The target is a hemerythrin domain-containing protein from Cystobacterineae.

Target sequence: MLIQLRFKPAEPPSEDAFQLLMECHERIREFSLVGLRLARQAEVPPHERSEAARGLVRYFTEAFPLHVDDEDASLAPRLLQAGLSPEAVEALLEMSRQHADIEALLAVLIAVWKELAEAPERHPPLEPELTRNSERLAAQLEAHLYHEERTLFPEARKVLPPEEARALLAEMRARRAPKTAPPREGEAP

Starting minibinder: GKAQKKELKKIFLALEKELKEAAKKLGIDADKALDSFKKLYETYAKQISDDEDDDELFEKVVEALAGAAEFYMMMIKKKARRKKAQ

A model of the two together, with the target as the first chain:
């Protein structure tokens, strides 16, 4: 079985914003690997290639941008407020530059994955440009996630006040909440 | 000291102007980003003592403020790219 999109069973909600970010990183790594396998495996039925491509499009257009916003819109402004070191600011700038580079590459790949989803014979396995770009994405994602996990998140854990860590988690959860009813003011008594 | 606070304000205002001009040029509503940047400046300004000069702290604060401005500039440009792609 070449391409299997695995959706994990429902897990208990994370009690820690950084646990949730790490769970997002695990999913990013899983879908990055799907992208590599889609580009590299030669003997795959067209419907499986189409199915994998649809999963990649969905993930990188619907879920991945939420994770980027967790970091750029919710985490980074709080770290700027809490920390003054030039090193911490440079780490945030590097994170955001990496997001921009990855998003640019994803735009190219998403266009190809949409074509594959509709007409898989148009992009046969081992196509050199798809393979090169899929390998670039995997390398860029690996370097980016490693930067965050090794450099940024440990420092963020040290400097972020507990109340801001809770607010960060709440914003991340709200970003993912289903739209079933308008938010209500005074939700707590 | 007081001179350091005054210099920090001048730096903030110059950076704020650059962010406003970039947002206008790109057609981006940056009100939230500008409000956040102003609040950050206010937080940094409170760390500068009225009574004594701490040049090391001042230099770190200026560098951090400039880096934050670069971060918000990147966010404005990101919004512009998303708007164009829609």
């Amino acid at each position: 079985m070449l391409i299997q999109l695995r959706f994990k069973p429902a897990e208990p909600p994370s009690e820690d914003a950084f646990q949730l970010l790490m769970e997002c990183h695990e999913r990013i790594r899983e879908f990055s690997l799907v992208g590599l396998r889609l580009a590299r495996q030669a003997e795959v039925p067209p419907h499986e290639r189409s199915e994998a491509a649809r999963g990649l499009v969905r993930y990188f257009t619907e879920a991945f941008p939420l994770h980027v916003d967790d970091e750029d819109a919710s985490l980074a402004p709080r770290l700027l407020q809490a920390g003054l070191s030039p090193e911490a600011v440079e780490a945030l700038l590097e994170m955001s530059r990496q997001h921009a580079d990855i998003e640019a590459l994803l735009a190219v790949l998403i266009a190809v994955w949409k074509e594959l989803a509709e007409a898989p014979e148009r992009h046969p396995p081992l196509e050199p440009e798809l393979t090169r770009n899929s390998e670039r994405l995997a390398a860029q994602l690996e370097a980016h996630l490693y930067h965050e996990e090794r450099t940024l998140f440990p420092e963020a854990r040290k400097v972020l006040p507990p109340e801001e860590a809770r607010a960060l988690l709440a914003e991340m959860r709200a970003r993912r909440a289903p739209k079933t009813a308008p938010p209500r003011e005074g939700e707590a008594p | 000291g007081k001179a350091q606070k005054k210099e920090l304000k001048k730096i903030f205002l110059a950076l704020e102007k650059e962010l406003k001009e970039a947002a206008k040029k790109l057609g981006i509503d940056a009100d939230k980003a500008l409000d956040s940047f102003k609040k950050l400046y206010e937080t940094y300004a409170k760390q500068i003592s009225d009574d004594e000069d701490d040049d090391e702290l001042f230099e770190k604060v200026v560098e951090a403020l400039a880096g934050a401005a670069e971060f918000y500039m990147m966010m404005i440009k990101k919004k512009a790219r998303r708007k164009k792609a829609q």

Every structure and outcome described here is a computed prediction, not a measurement.

## Mutant A68F

With A68F, predicted binding to the target drops, so the starting design remains the current lead. On binder helix 3, A68 only grazes target L80 and V89, whereas phenylalanine packs against L80. The closer contact brings no benefit, perhaps because the ring is too bulky for the space between the proteins.

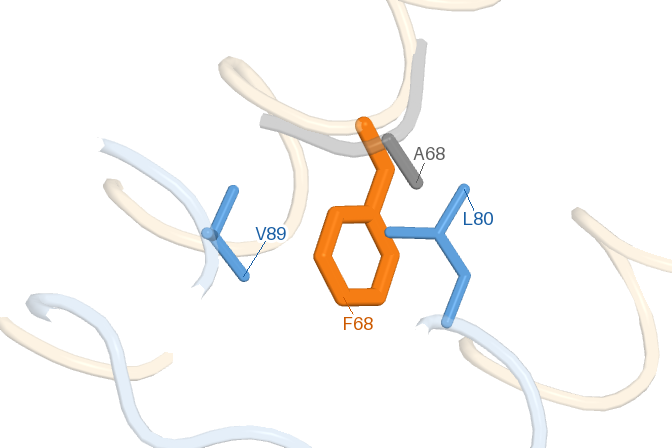
A68F beside target L80 and V89, with the old side chain gray, the new one orange and target residues blue. The close-ups each come from a single predicted structure, whose polar contacts are dashed; the description keeps to bonds found in a majority of the models.

## Mutant R82K

In silico, R82K should not appreciably alter affinity, and the current lead keeps arginine. Either side chain reaches from helix 3 to form a salt bridge with target D69, as the positive charge is preserved. Binder F71 also picks up target L92, to no evident advantage.

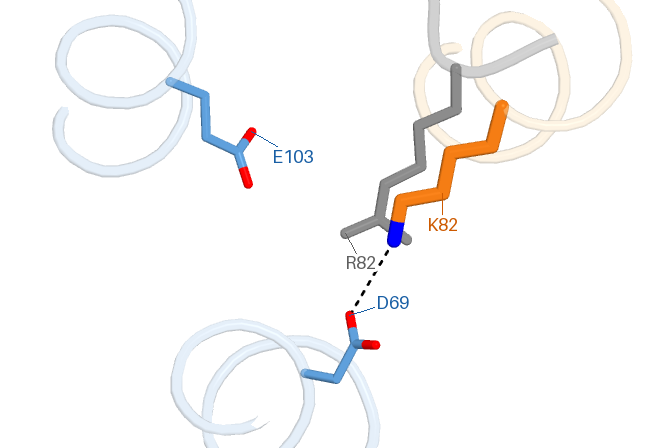
R82K with target D69 and E103.

## Mutant F71T

Here is what F71T does in the model: it lowers affinity sharply. The phenylalanine on helix 3 lies against target A76, L80 and S96, while threonine only brushes L93 and S96. A small polar residue probably cannot cover this largely nonpolar patch. A new contact between binder M75 and target P77 does not compensate, and F71 stays.

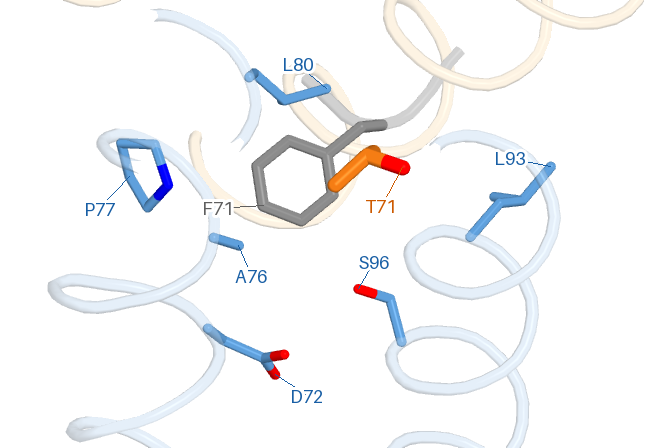
F71T among target D72, A76, P77, L80, L93 and S96.

## Mutant R81H

The R81H mutant's predicted grip on the target is about as tight as before. Neither arginine nor histidine makes a lasting target contact from this helix 3 position, which likely explains the indifference. The current lead is unchanged.

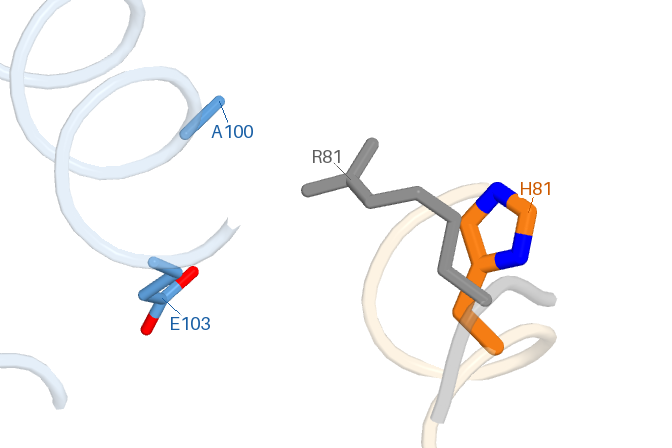
R81H with target A100 and E103.

## Mutant K39N

Relative to the current lead, K39N is predicted to favor complex formation, and it is carried forward. Lysine and asparagine alike only skim target Q81 from helix 2, so the local contacts do not explain the gain. Farther off, binder M74 gains packing against target L93 and binder R82 adds a salt bridge to target E103, which may reflect a small shift in how the binder sits.

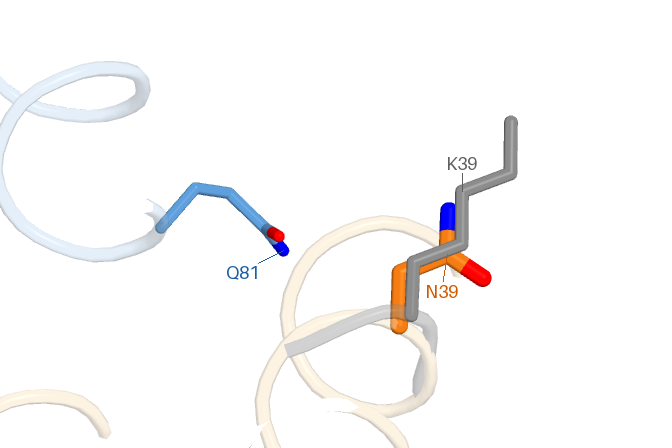
K39N beside target Q81.

## Mutant K78Y

Given K78Y, computed binding drops steeply, and the replacement is set aside. In the current lead, K78 on helix 3 forms salt bridges with target D69 and D72. Tyrosine instead rests against target V68 and E103, with no positive charge to offer this acidic patch.

Binder F71 also loses target L80, and binder R82 loses its bridge to target E103. New packing of binder Y44 and Q47 on target L84, and of binder M75 on target A73, suggests that the whole interface shifts, without making up the loss.

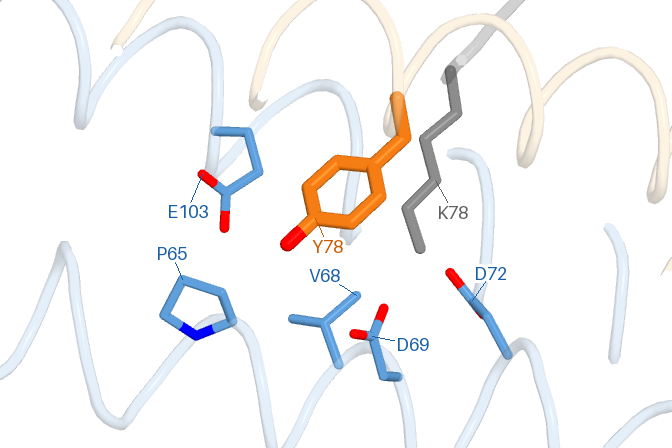
K78Y among target P65, V68, D69, D72 and E103.

## Mutant E70D

By computation, E70D should lower affinity, so glutamate stays. From helix 3, E70 leans on target L93 and forms a salt bridge with target R97. Aspartate keeps the packing but loses the bridge, presumably because it is one methylene shorter. The bridge from binder R82 to target E103 also disappears.

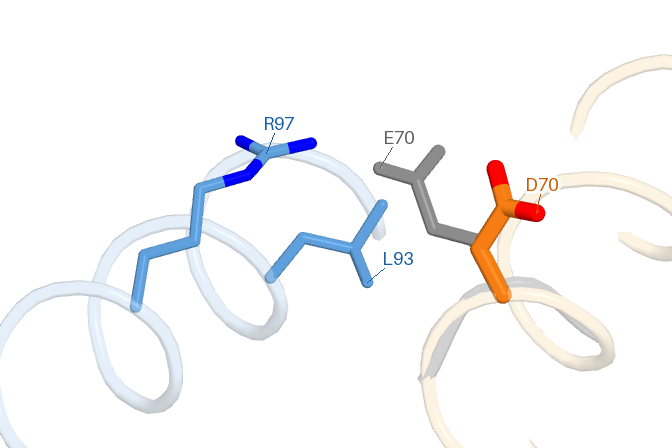
E70D with target L93 and R97.

## Mutant A68R

The predicted effect of A68R is a large loss of affinity. In the current lead, this helix 3 alanine sits against target L80. The mutant cannot be placed on the target with confidence, so its contacts cannot be read. Taken with A68F, the result suggests little room for a large side chain, and alanine is retained.

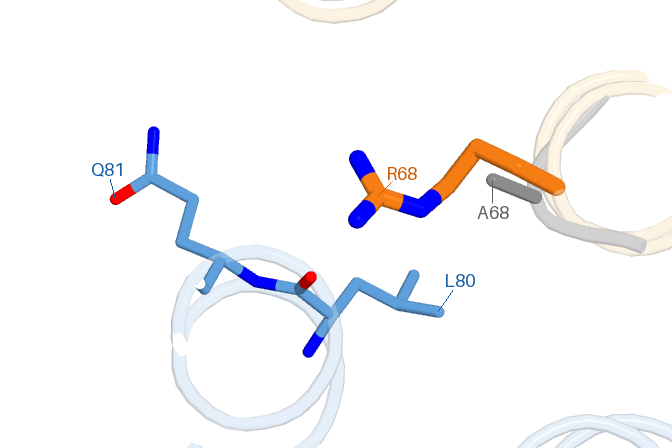
A68R with target L80 and Q81.

## Mutant S36E

The S36E mutant's modelled grip is tighter than before, and it becomes the current lead, with K39N still in place. Serine on helix 2 scarcely reaches target Q81, whereas glutamate packs against target P77. No new salt bridge appears, so the benefit may come from the longer side chain meeting the proline ring.

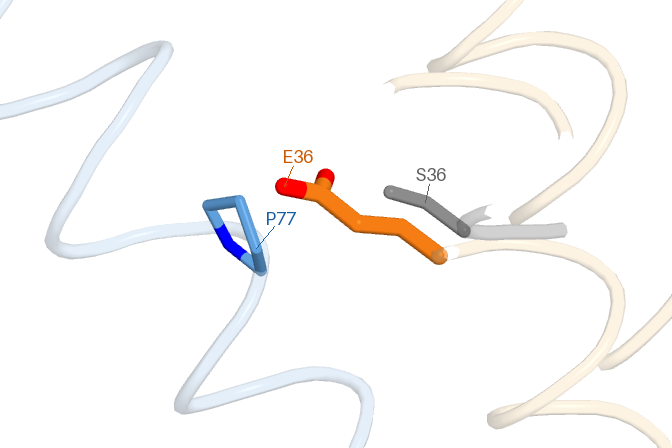
S36E beside target P77.

## Mutant L40V

Against the current lead, L40V seems in the model to favor complex formation, and it joins S36E/K39N. Both leucine and valine pack against target L80 and Q81 from helix 2, so the differences lie with the neighbors.

Binder N39 now packs against target Q81 and hydrogen-bonds to it, while binder T43 moves its hydrogen bond to that residue's backbone. Binder Y44 loses its hydrogen bond to the backbone of target L80, and binder A68 loses its packing on the same leucine. The shorter valine plausibly lets helix 2 settle differently around target Q81.

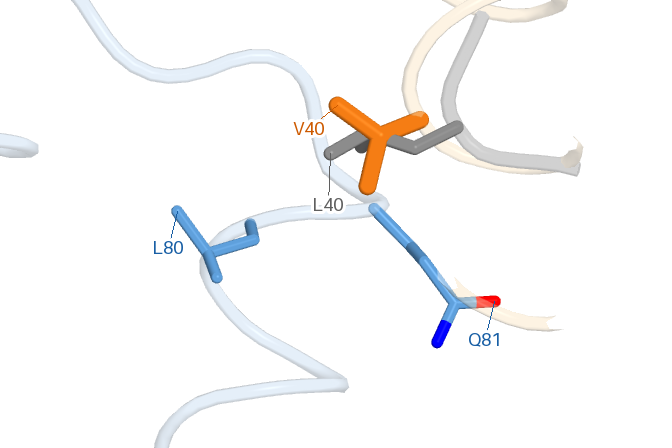
L40V with target L80 and Q81.

## Mutant E36N

With E36N, predicted binding stays about level, and the current lead keeps glutamate. On helix 2, packing against target P77 fades to a glancing touch, and binder N39 loses its hydrogen bond to target Q81. Neither contact therefore looks essential, and P77 packing alone is unlikely to explain the earlier gain over serine.

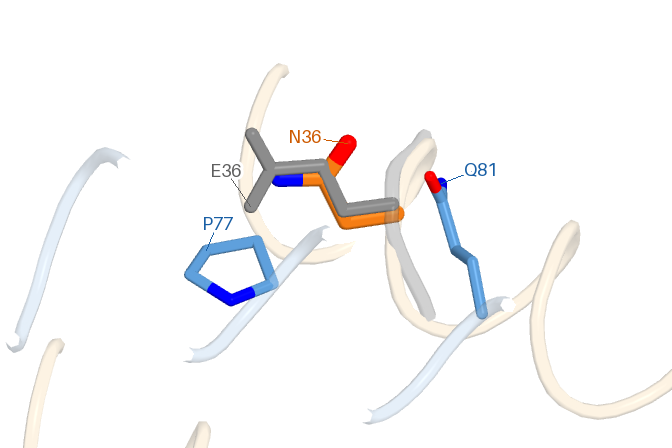
E36N with target P77 and Q81.

## Mutant R82Q

In silico, R82Q should leave affinity much as it is, and it is not adopted. Arginine on helix 3 bridges to target D69 and E103, while glutamine holds no steady contact. These salt bridges apparently add little, possibly because they lie near the binder's end, where water can compete for the charges.

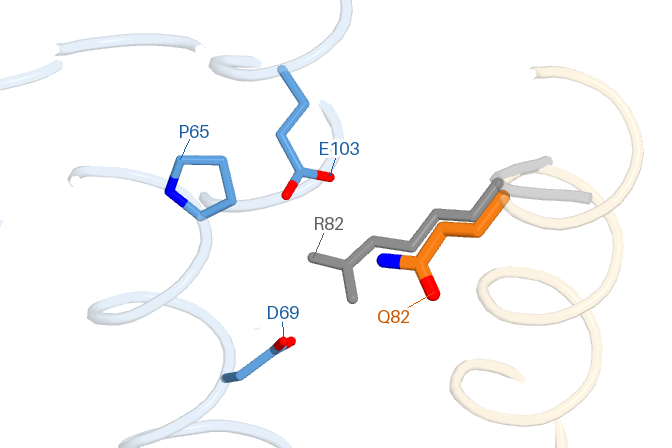
R82Q with target P65, D69 and E103.

## Mutant T43A

The T43A replacement keeps predicted affinity essentially unchanged, and threonine stays. On helix 2, T43 packs against target Q81 and hydrogen-bonds to its backbone. Alanine lacks the hydroxyl and only grazes target Q81, A82 and G83. A new hydrogen bond from binder Q47 to the backbone of target G83 may offset the loss.

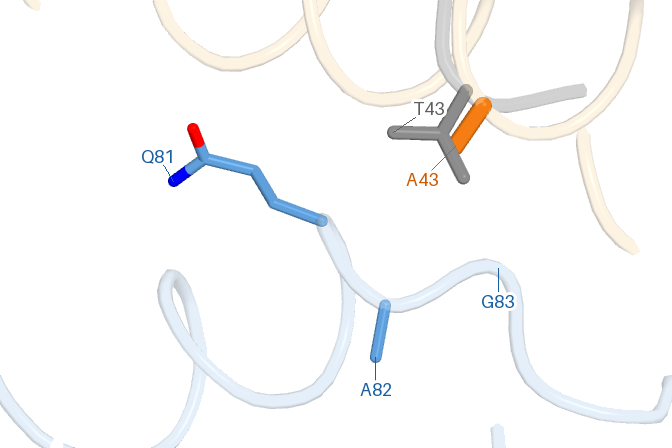
T43A beside target Q81, A82 and G83.

## Mutant R81M

The R81M mutant's computed grip is no clearly tighter or looser than before, so the current lead stands. Arginine on helix 3 just brushes target A100, and methionine finds no stable partner. Binder M74 trades target R97 for L93, and binder R82 loses its bridge to target E103, with little net effect.

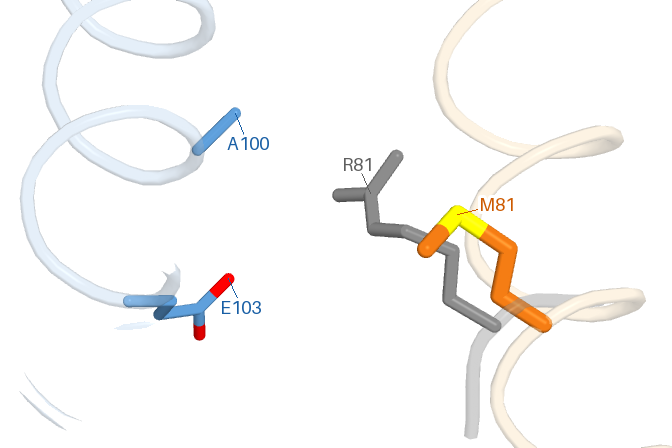
R81M with target A100 and E103.

## Mutant R81A

Relative to the current lead, R81A is predicted to leave complex formation largely unaffected, and it is not carried forward. Trimming this helix 3 side chain removes its faint touch on target A100, consistent with a position peripheral to the interface. Binder K78 also loses its bridge to target D69 but keeps the one to D72.

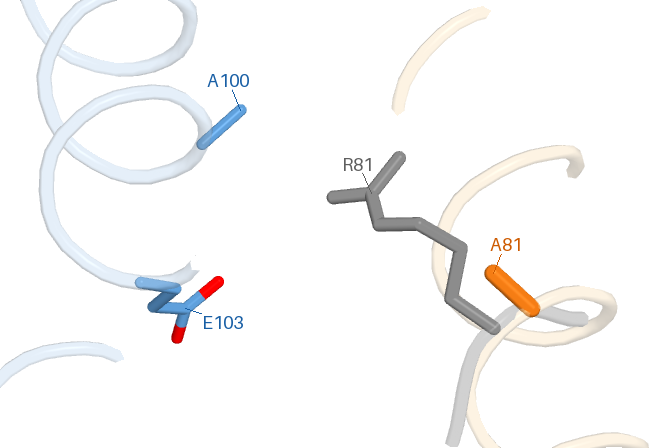
R81A with target A100 and E103.

## The overall lead and what the target wants

The best design of the series is S36E/K39N/L40V. It ranks far above the start, and its interface is predicted with confidence.

Final sequence: GKAQKKELKKIFLALEKELKEAAKKLGIDADKALDEFKNVYETYAKQISDDEDDDELFEKVVEALAGAAEFYMMMIKKKARRKKAQ

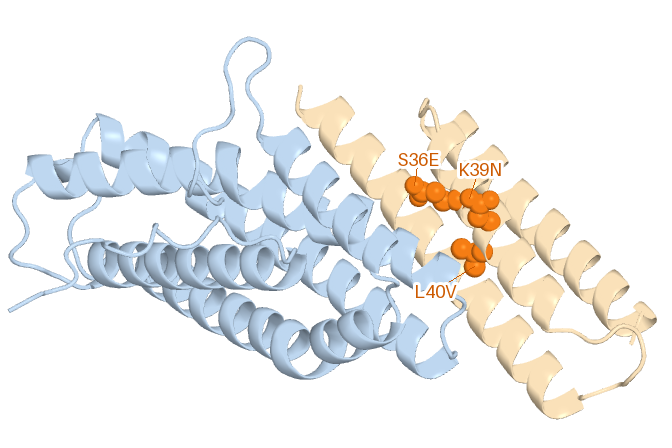
The whole final complex, with the target pale blue, the binder pale orange and the S36E/K39N/L40V side chains as orange spheres.

The predictions favor a binder anchored by helix 3. Position 71 wants a large hydrophobic side chain, with phenylalanine spanning target D72, A76, P77, L80 and S96. Position 78 appears to need a positive charge facing target D69 and D72, and position 70 an acid long enough to reach target R97. Position 68 does best as a small alanine. Binder Y72, M74 and M75 add packing nearby, and binder K60, E63 and A64 meet target P86, but none of these is varied here.

On helix 2, the predictions favor valine over leucine at 40 and asparagine over lysine at 39, both beside target Q81. At 36, near target P77, glutamate beats serine, and asparagine serves about as well as glutamate. Binder Y44, also untested, contacts the target loop at G83 and L84. Binder positions 43, 81 and 82 tolerate every replacement tried, even where a hydrogen bond or salt bridge is lost.

The predictions argue against a small polar residue at binder position 71, an uncharged aromatic at 78, a shortened acid at 70, and bulk at 68, whether aromatic or charged.